# A nanobody against a colicin-like immunity protein, substitution by substitution

The starting design is a nanobody (VHH) that lies across helices and adjoining loops of its target, the self-protective colicin-like immunity protein from Actinomycetes. All structures and changes in binding described here come from computation, not experiment.

Target sequence: MTGPGLDEIEAWFDAVLSGRVTRDEADRWAMRWLRDDSAGLVELDAEQLWALDLLGGIDLPDGSGAGFLHSEEQVREWRDEVRVRRRQSA

Starting design: EVQLVESGGGLVQPGGSLTLSCAASGFISGDPKNAWYRQAPGKKRELVAAIINDSRTYYMDSVKGRFTISRDNAKNSVYLQMNSLRAEDTAVYYCARADLDYNYEWSWGQGTLVTVSS

Structure prediction before any mutation:
């Protein structure tokens, strides 16, 4: 079984940034793939692992209020990095 | 409902060490995320360290090299080893947990006080 491509992972970042999915939903989606890789149920390559690791933990609270540890600007930077890598592998 | 109980806090001199523990009980899945936060008097609560997946950890910059987060999933416990303690580490330390399969809402403990003072 193969994991998600960078195009699908980028789409999850876009969905977080647009508010179409919550950070909890994106974290849960990414963490299931990472768990399945650790259990030997899927084999993720280095780019898939790198990109999924950015989504894993996106829901961490900042602890100081009603916000998240990782800012919207940080999430946008991560989305842009995934986009660059996706275009380079096309 | 997950209950989290911190222990191991206390008074320690600068340069000393403490190990904090956090035991989880109640409704538990096998895929936790674990974190330690702290809140100093008059300051906002801040993330100290986290275990996100099997090998991914996070540390705030001021504790890197001094603090180590670890966990024992068989005991549903997470630990924070704090070495080279400084006065600015004085705070109430809280453990936090979220479980992937059953409840991804973050649960929090009641806190354990660490005081670093000569």
């Amino acid at each position: 079984m193969t994991g998600p491509g960078l195009d699908e992972i980028e789409a999850w970042f876009d969905a977080v940034l647009s508010g179409r999915v919550t950070r909890d939903e994106a974290d849960r989606w990414a963490m299931r793939w990472l768990r399945d890789d650790s259990a030997g149920l899927v084999e993720l390559d280095a780019e898939q692992l790198w990109a999924l690791d950015l989504l894993g933990g996106i829901d961490l609270p900042d602890g100081s209020g009603a916000g998240f540890l990782h800012s919207e600007e940080q999430v946008r930077e991560w989305r842009d990095e995934v986009r660059v890598r996706r275009r380079q592998s096309a | 409902e997950v209950q989290l109980v911190e222990s191991g806090g206390g008074l320690v001199q600068p340069g000393g060490s403490l190990t904090l523990s956090c035991a989880a009980s109640g409704f538990i899945s096998g895929d936790p995320k674990n974190a330690w936060y702290r809140q100093a008097p008059g300051k906002k609560r801040e993330l100290v360290a986290a275990i996100i997946n099997d090998s991914r950890t996070y540390y705030m910059d001021s504790v890197k090299g001094r603090f180590t987060i670890s966990r024992d999933n068989a005991k549903n416990s997470v630990y924070l080893q704090m070495n080279s303690l400084r006065a600015e580490d004085t705070a109430v330390y809280y453990c936090a947990r979220a479980d992937l399969d059953y409840n991804y809402e973050w649960s929090w403990g009641q806190g354990t006080l660490v005081t670093v003072s000569s």

Residues are numbered sequentially along each chain, without an antibody scheme. From the binder's CDR1, K33 forms salt bridges with target D27 and D59, while D31 rests against target R35. In CDR2, I52 covers target G56, G57 and L60, and N53 and R56 hydrogen-bond to target D53.

CDR3 sets L100 among target R28, M31, R32 and R35, pairs D101 with that same R35, and lays Y104 against target D24 and R28. Its W106 joins framework residues, including Y37 and W108, around the target loop that carries P61. This design is our first baseline.

## Design 1: N53->G + D54->V

Predicted binding is essentially unchanged. Glycine gives up the asparagine's hydrogen bond to target D53 and most of its contact with target M31. Valine settles against target L34, where the aspartate only grazed target S38. The loss and gain may cancel, and neither substitution is kept.

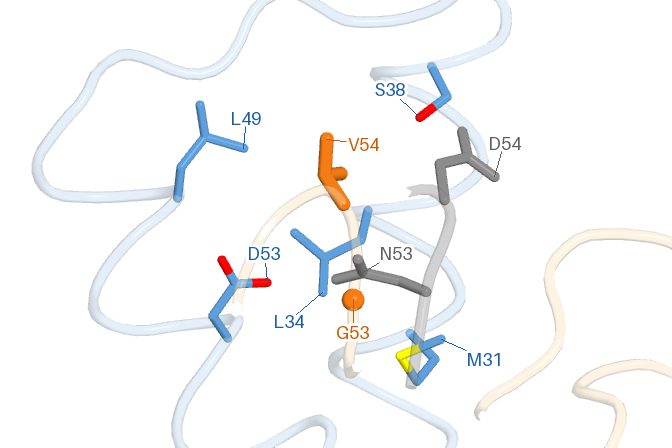
N53->G + D54->V near target M31, L34, S38 and D53, with old side chains gray, new ones orange and target residues blue. Each close-up shows one of several predicted models, with close polar atoms joined by dashes; the text counts only contacts that most of the models share.

## Design 2: K33->N + L100->W

This design ranks about level with the baseline, which stays. The short, neutral asparagine loses the salt bridges to target D27 and D59, and binder D101 loses its bridge to target R35. Tryptophan leaves target M31 but lies along target R28, R32 and R35, with a backbone hydrogen bond to R28. Its broad ring against these arginines may offset the lost charge pairs.

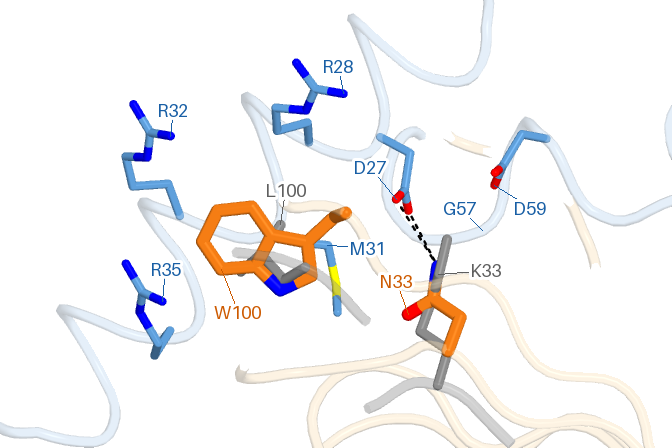
K33->N + L100->W among target D27, R28, M31, R32, R35 and D59.

## Design 3: I52->F + A98->K

The nanobody is now predicted to bind far more tightly. Phenylalanine keeps target G57 and L60 and trades target G56 for M31, whose flexible, sulfur-containing side chain suits an aromatic ring. Where alanine had no lasting contact, lysine reaches target D24 and D59 and forms salt bridges with both.

Elsewhere, binder R56 gains a salt bridge to target D53 as binder N53 loses its hydrogen bond there, and binder Y104 and W106 gain hydrogen bonds to the target backbone. Fuller packing and charge pairing could both contribute, but we cannot separate them. This becomes the baseline.

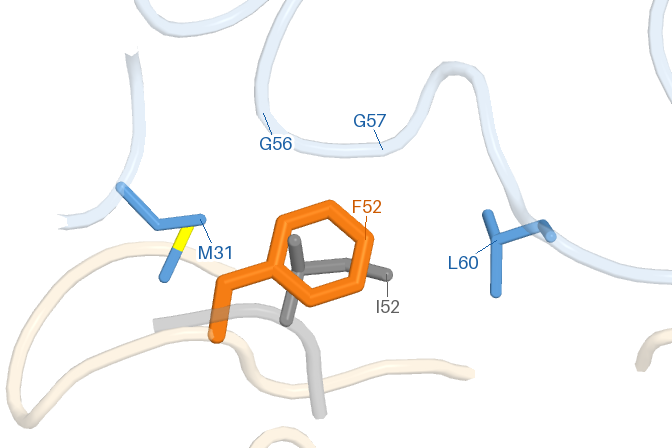
I52->F beside target M31, G56, G57 and L60.

## Design 4: F52->Y + Y104->H

The modelled interaction gets weaker. Tyrosine at 52 holds target M31 and G57 but loses L60, perhaps because its hydroxyl is awkward on this nonpolar patch. Binder Y104 had lain against target D24 and R28, hydrogen-bonding to target D27 and the R28 backbone; the smaller histidine offers only a hydrogen bond to D24. Binder L100 also slips off target R35. The baseline remains design 3.

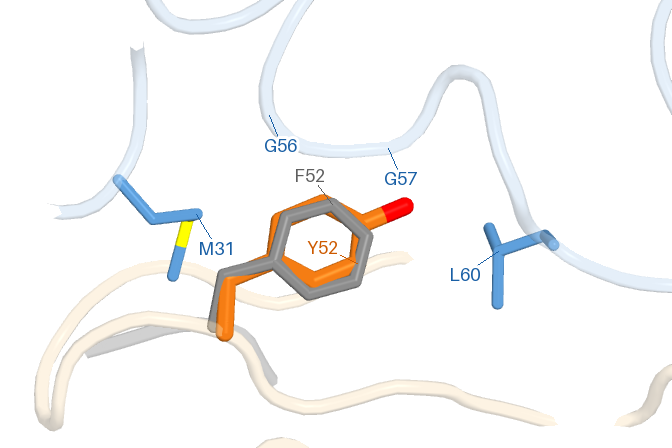
F52->Y with target M31, G56, G57 and L60.

## Design 5: L100->N + D101->S

This pair is predicted to impair binding severely and is dropped. Leucine had nestled among target R28, M31 and R35, and aspartate had paired with R35, but neither replacement holds a contact. Binder F52, R56 and Y104 lose interactions too. Small, neutral polar groups seem to supply neither the hydrocarbon surface nor the charge that suits this helix.

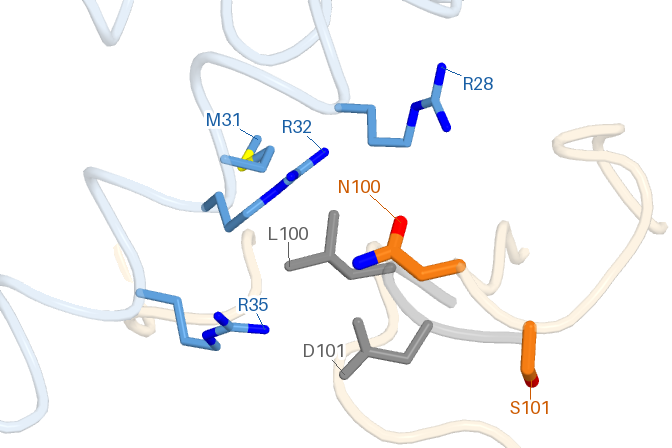
L100->N + D101->S opposite target R28, M31, R32 and R35.

## Design 6: D31->N + R56->Y

Together these are predicted to improve binding. Asparagine stays against target R35 without the salt bridge that aspartate makes in the baseline. Tyrosine likewise stays against target D53, giving up arginine's salt bridge and its hydrogen bonds to the target backbone at D53 and G56.

Those local losses do not explain the result. The benefit may lie elsewhere: binder K33 gains a hydrogen bond to the backbone of target G56, framework N73 bonds to target D36, and binder W108 meets target G63. Both substitutions enter the baseline.

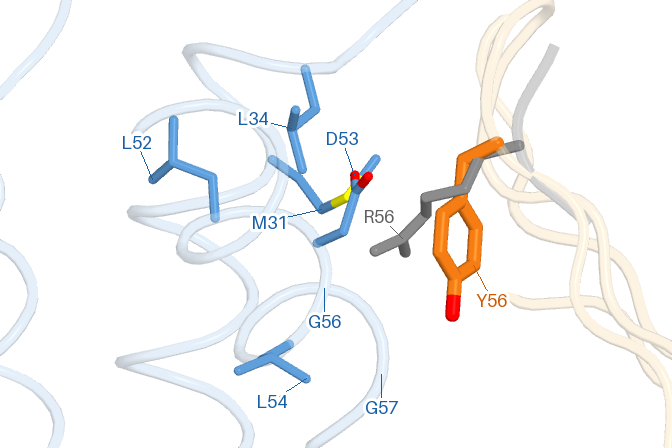
R56->Y near target M31, L34, D53 and G56.

## Design 7: D54->H + Y56->H

The modelled interaction is about as strong as before. Histidine at 54 preserves the backbone hydrogen bond to target D36 and removes a negative charge beside it. At 56, histidine keeps tyrosine's contact with target D53, hydrogen-bonds to it and reaches target L49. These changes look helpful, so the contacts leave the tie unexplained. Design 6 remains the baseline.

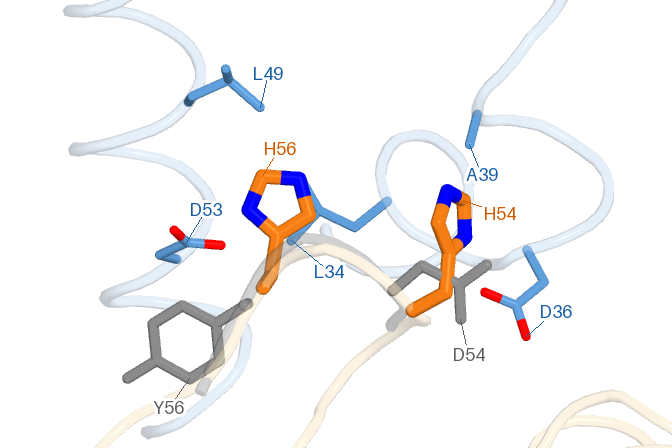
D54->H + Y56->H alongside target L34, D36, L49 and D53.

## Design 8: F52->N + N53->W

This design ranks far lower and is set aside. In the baseline, F52 covers target M31, G56, G57 and L60, and N53 hydrogen-bonds to the backbone of target L34. The variant cannot be placed reliably, so its contacts are unknown. Plausibly, asparagine leaves the nonpolar patch uncovered while tryptophan crowds the neighboring site.

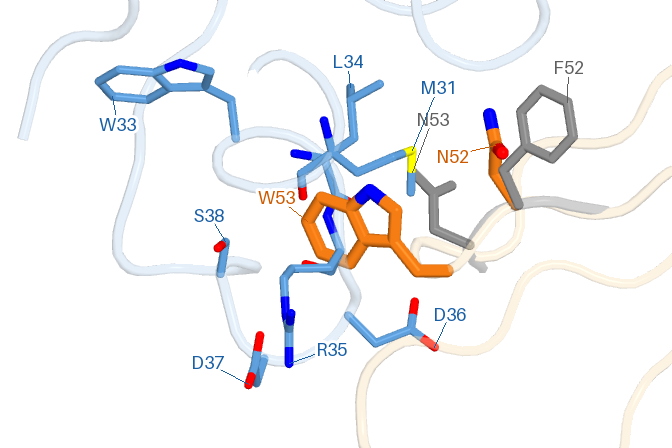
F52->N + N53->W laid onto the baseline's pose, near target M31, L34, R35 and D36.

## Design 9: F52->E + L100->I

Much weaker binding is predicted, and the baseline stands. Glutamate retains only target M31 from the phenylalanine's patch and brings a negative charge close to target D27, which probably repels it. Isoleucine, branched nearer the backbone than leucine, loses target M31 and R35 and merely brushes R28. Neighboring contacts rearrange, with binder N53 moving its hydrogen bond from the backbone of target L34 to that of M31.

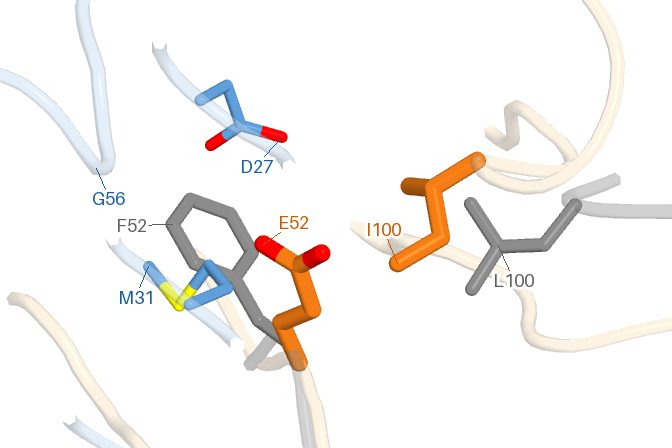
F52->E + L100->I with the old binder laid onto the new pose, showing target D27, M31 and G56.

## Design 10: D54->N + L100->F

These substitutions are predicted to diminish binding. Asparagine removes the like charge near target D36, but loses the backbone hydrogen bond to it and rests on target L34. Phenylalanine adds target R28 and R32 to leucine's M31 and R35. Meanwhile binder N73 lets go of target D36, and binder F52 of target L60, so the wider local contact may come at a cost to the overall fit. Neither is kept.

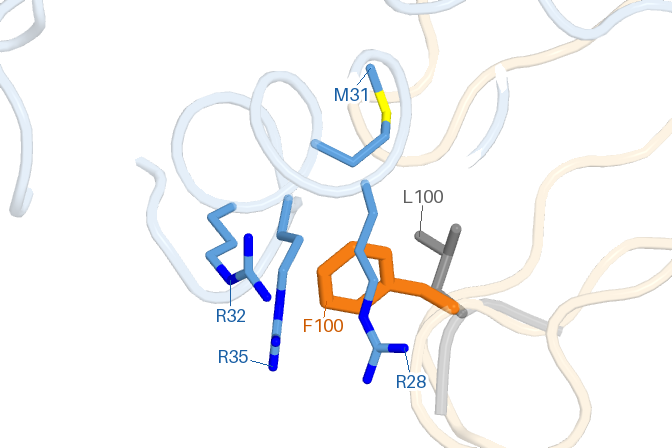
L100->F among target R28, M31, R32 and R35.

## Design 11: D101->Q + Y104->K

The variant is predicted to bind more weakly. Neutral glutamine loses the salt bridge to target R35 and finds no stable partner. Lysine only skims target D24, whereas tyrosine had hydrogen-bonded to target D27 and the R28 backbone while lying against R28. Adding positive charge near the target's acids is apparently not enough by itself. The baseline is unchanged.

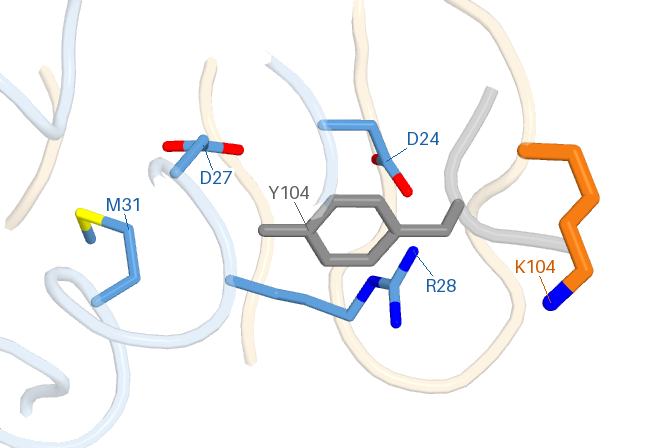
Y104->K beside target D24, D27, R28 and M31.

## Design 12: Y56->N + L100->F

This combination ranks lower and is not carried forward. Asparagine maintains contact with target D53 and adds a hydrogen bond, though it offers less surface than tyrosine. Phenylalanine here touches only target M31, losing leucine's contact with target R35. The ring sits differently than in design 10, which hints that it has no well-defined seat.

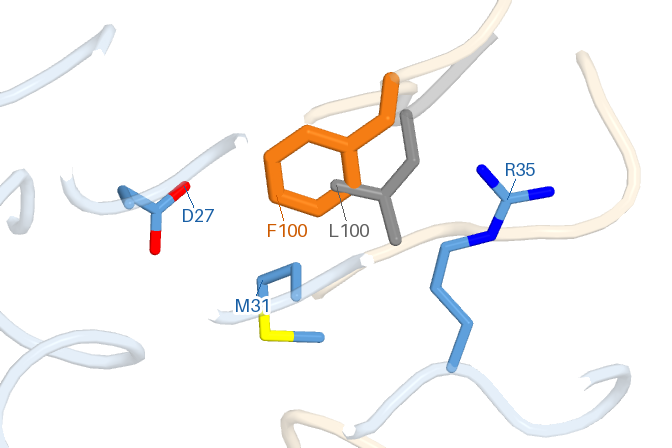
L100->F with target D27, M31 and R35.

## Design 13: D54->V + Y56->I

The pair is predicted to boost binding. Valine keeps the backbone hydrogen bond to target D36 and fits against that residue without aspartate's like charge. Isoleucine takes over tyrosine's contact with target D53, while binder F52 loses target L60.

Relief of repulsion with close packing is a reasonable reading. However, valine brought no net gain in design 1, nor did removing the charge in design 7, so the isoleucine or the surrounding sequence probably matters too. This is the new baseline.

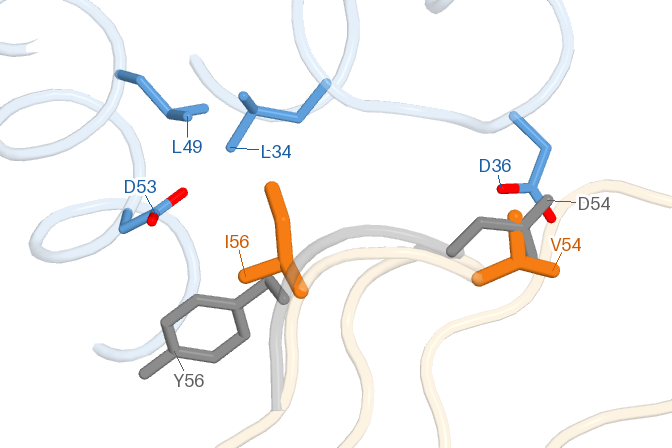
D54->V + Y56->I near target L34, D36, L49 and D53.

## Design 14: K33->V + V54->N

The modelled interaction becomes much weaker, and no dependable arrangement of the complex emerges. Baseline K33 bridges target D27 and D59, lies against target M31 and hydrogen-bonds to the backbone of target G56. Valine has neither the reach nor the charge to do the same. Asparagine at 54 may also disturb the contact with target D36. We stay with design 13.

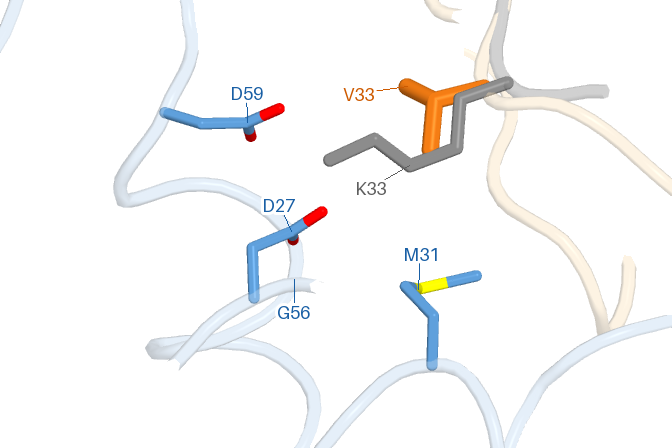
K33->V laid onto the baseline's pose, with target D27, M31, G56 and D59.

## Design 15: K33->Y + D101->E

This design ranks far below the baseline and is discarded. Tyrosine touches target M31 and G56 but cannot replace lysine's salt bridges to target D27 and D59, although binder K98 picks up D27. Binder V54 and N73 also lose interactions with target D36. Since glutamate preserves the bridge to target R35, position 33 is the likelier cause, though it is not tested alone.

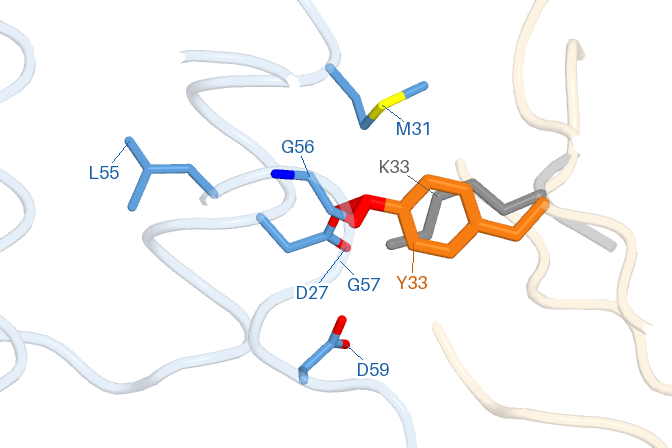
K33->Y among target D27, M31, G56 and D59.

## Design 16: N53->M + K98->V

These substitutions are predicted to diminish binding sharply. Methionine lies against target M31 and R35, replacing asparagine's contact with target D36 and its hydrogen bond to the backbone of target L34. Binder V54 comes away from target D36 as well. Valine at 98 scarcely reaches target D59, and lysine's salt bridges to target D24 and D59 are gone. Either loss could matter, and the baseline holds.

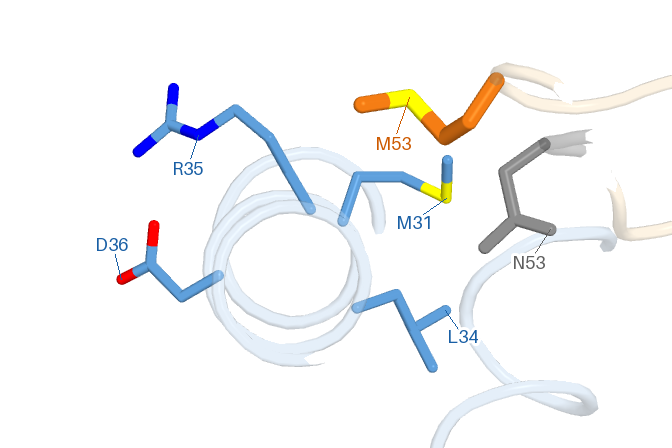
N53->M beside target M31, L34, R35 and D36.

## Design 17: K33->Y + I56->H

The nanobody is predicted to bind far more weakly, with a placement too uncertain to read contacts from. The substitutions remove the lysine that bridges target D27 and D59 and the isoleucine against target D53. Histidine at 56 was tolerated in design 7, so suspicion falls mainly on the tyrosine. Neither is retained.

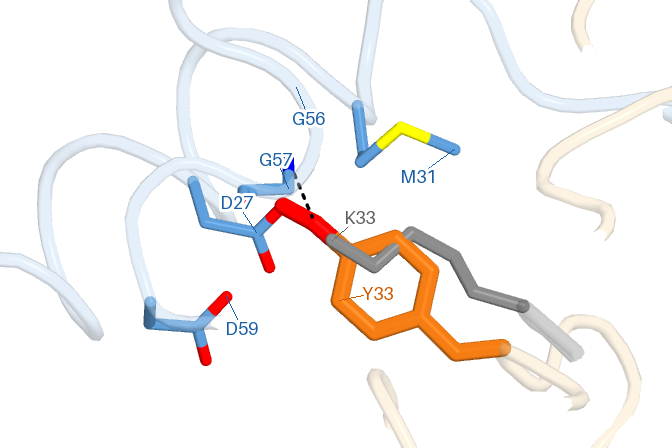
K33->Y laid onto the baseline's pose, near target D27, M31, G56 and D59.

## The highest-ranked design

Design 13 is the best overall. It differs from the start by D31->N + I52->F + D54->V + R56->I + A98->K, has a confidently modelled interface, and is predicted to bind far more tightly than the starting nanobody.

Final sequence: EVQLVESGGGLVQPGGSLTLSCAASGFISGNPKNAWYRQAPGKKRELVAAIFNVSITYYMDSVKGRFTISRDNAKNSVYLQMNSLRAEDTAVYYCARKDLDYNYEWSWGQGTLVTVSS

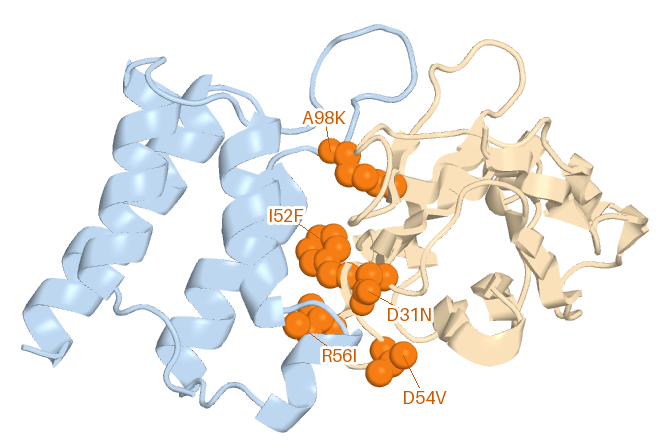
The whole final complex, with the target pale blue, the binder pale orange and side chains that differ from the start as orange spheres.

## What this target wants from a binder

The predictions favor lysines at binder positions 33 and 98, long and positive enough to pair with the acidic cluster of target D24, D27 and D59. They also favor phenylalanine at binder 52, over target M31, G56 and G57; designs with tyrosine, asparagine or glutamate there rank lower. The preference at 33 may depend on context: valine and tyrosine accompany large predicted losses, yet asparagine is tolerated alongside W100 in the starting background.

Along the target's arginine-rich helix, the favored binder residues are leucine at 100 against target M31 and R35, an acid at 101 for R35, and tyrosine at 104 for both packing and hydrogen bonds. In CDR2, the models favor N53 bonding to the target backbone, with compact nonpolar V54 and I56 against target D36 and D53. Binder N31 meets target R35 and D37, framework R71 and N73 hold target D36, and the binder's aromatic Y37, W106 and W108 gather around target P61.

The predictions argue against an acid at binder 52, a short nonpolar residue at 98, phenylalanine at 100, and small polar residues across 100 and 101. Because every substitution came with a partner, these preferences are inferences from combinations, and an extra local contact is best judged by what happens across the whole modelled interface.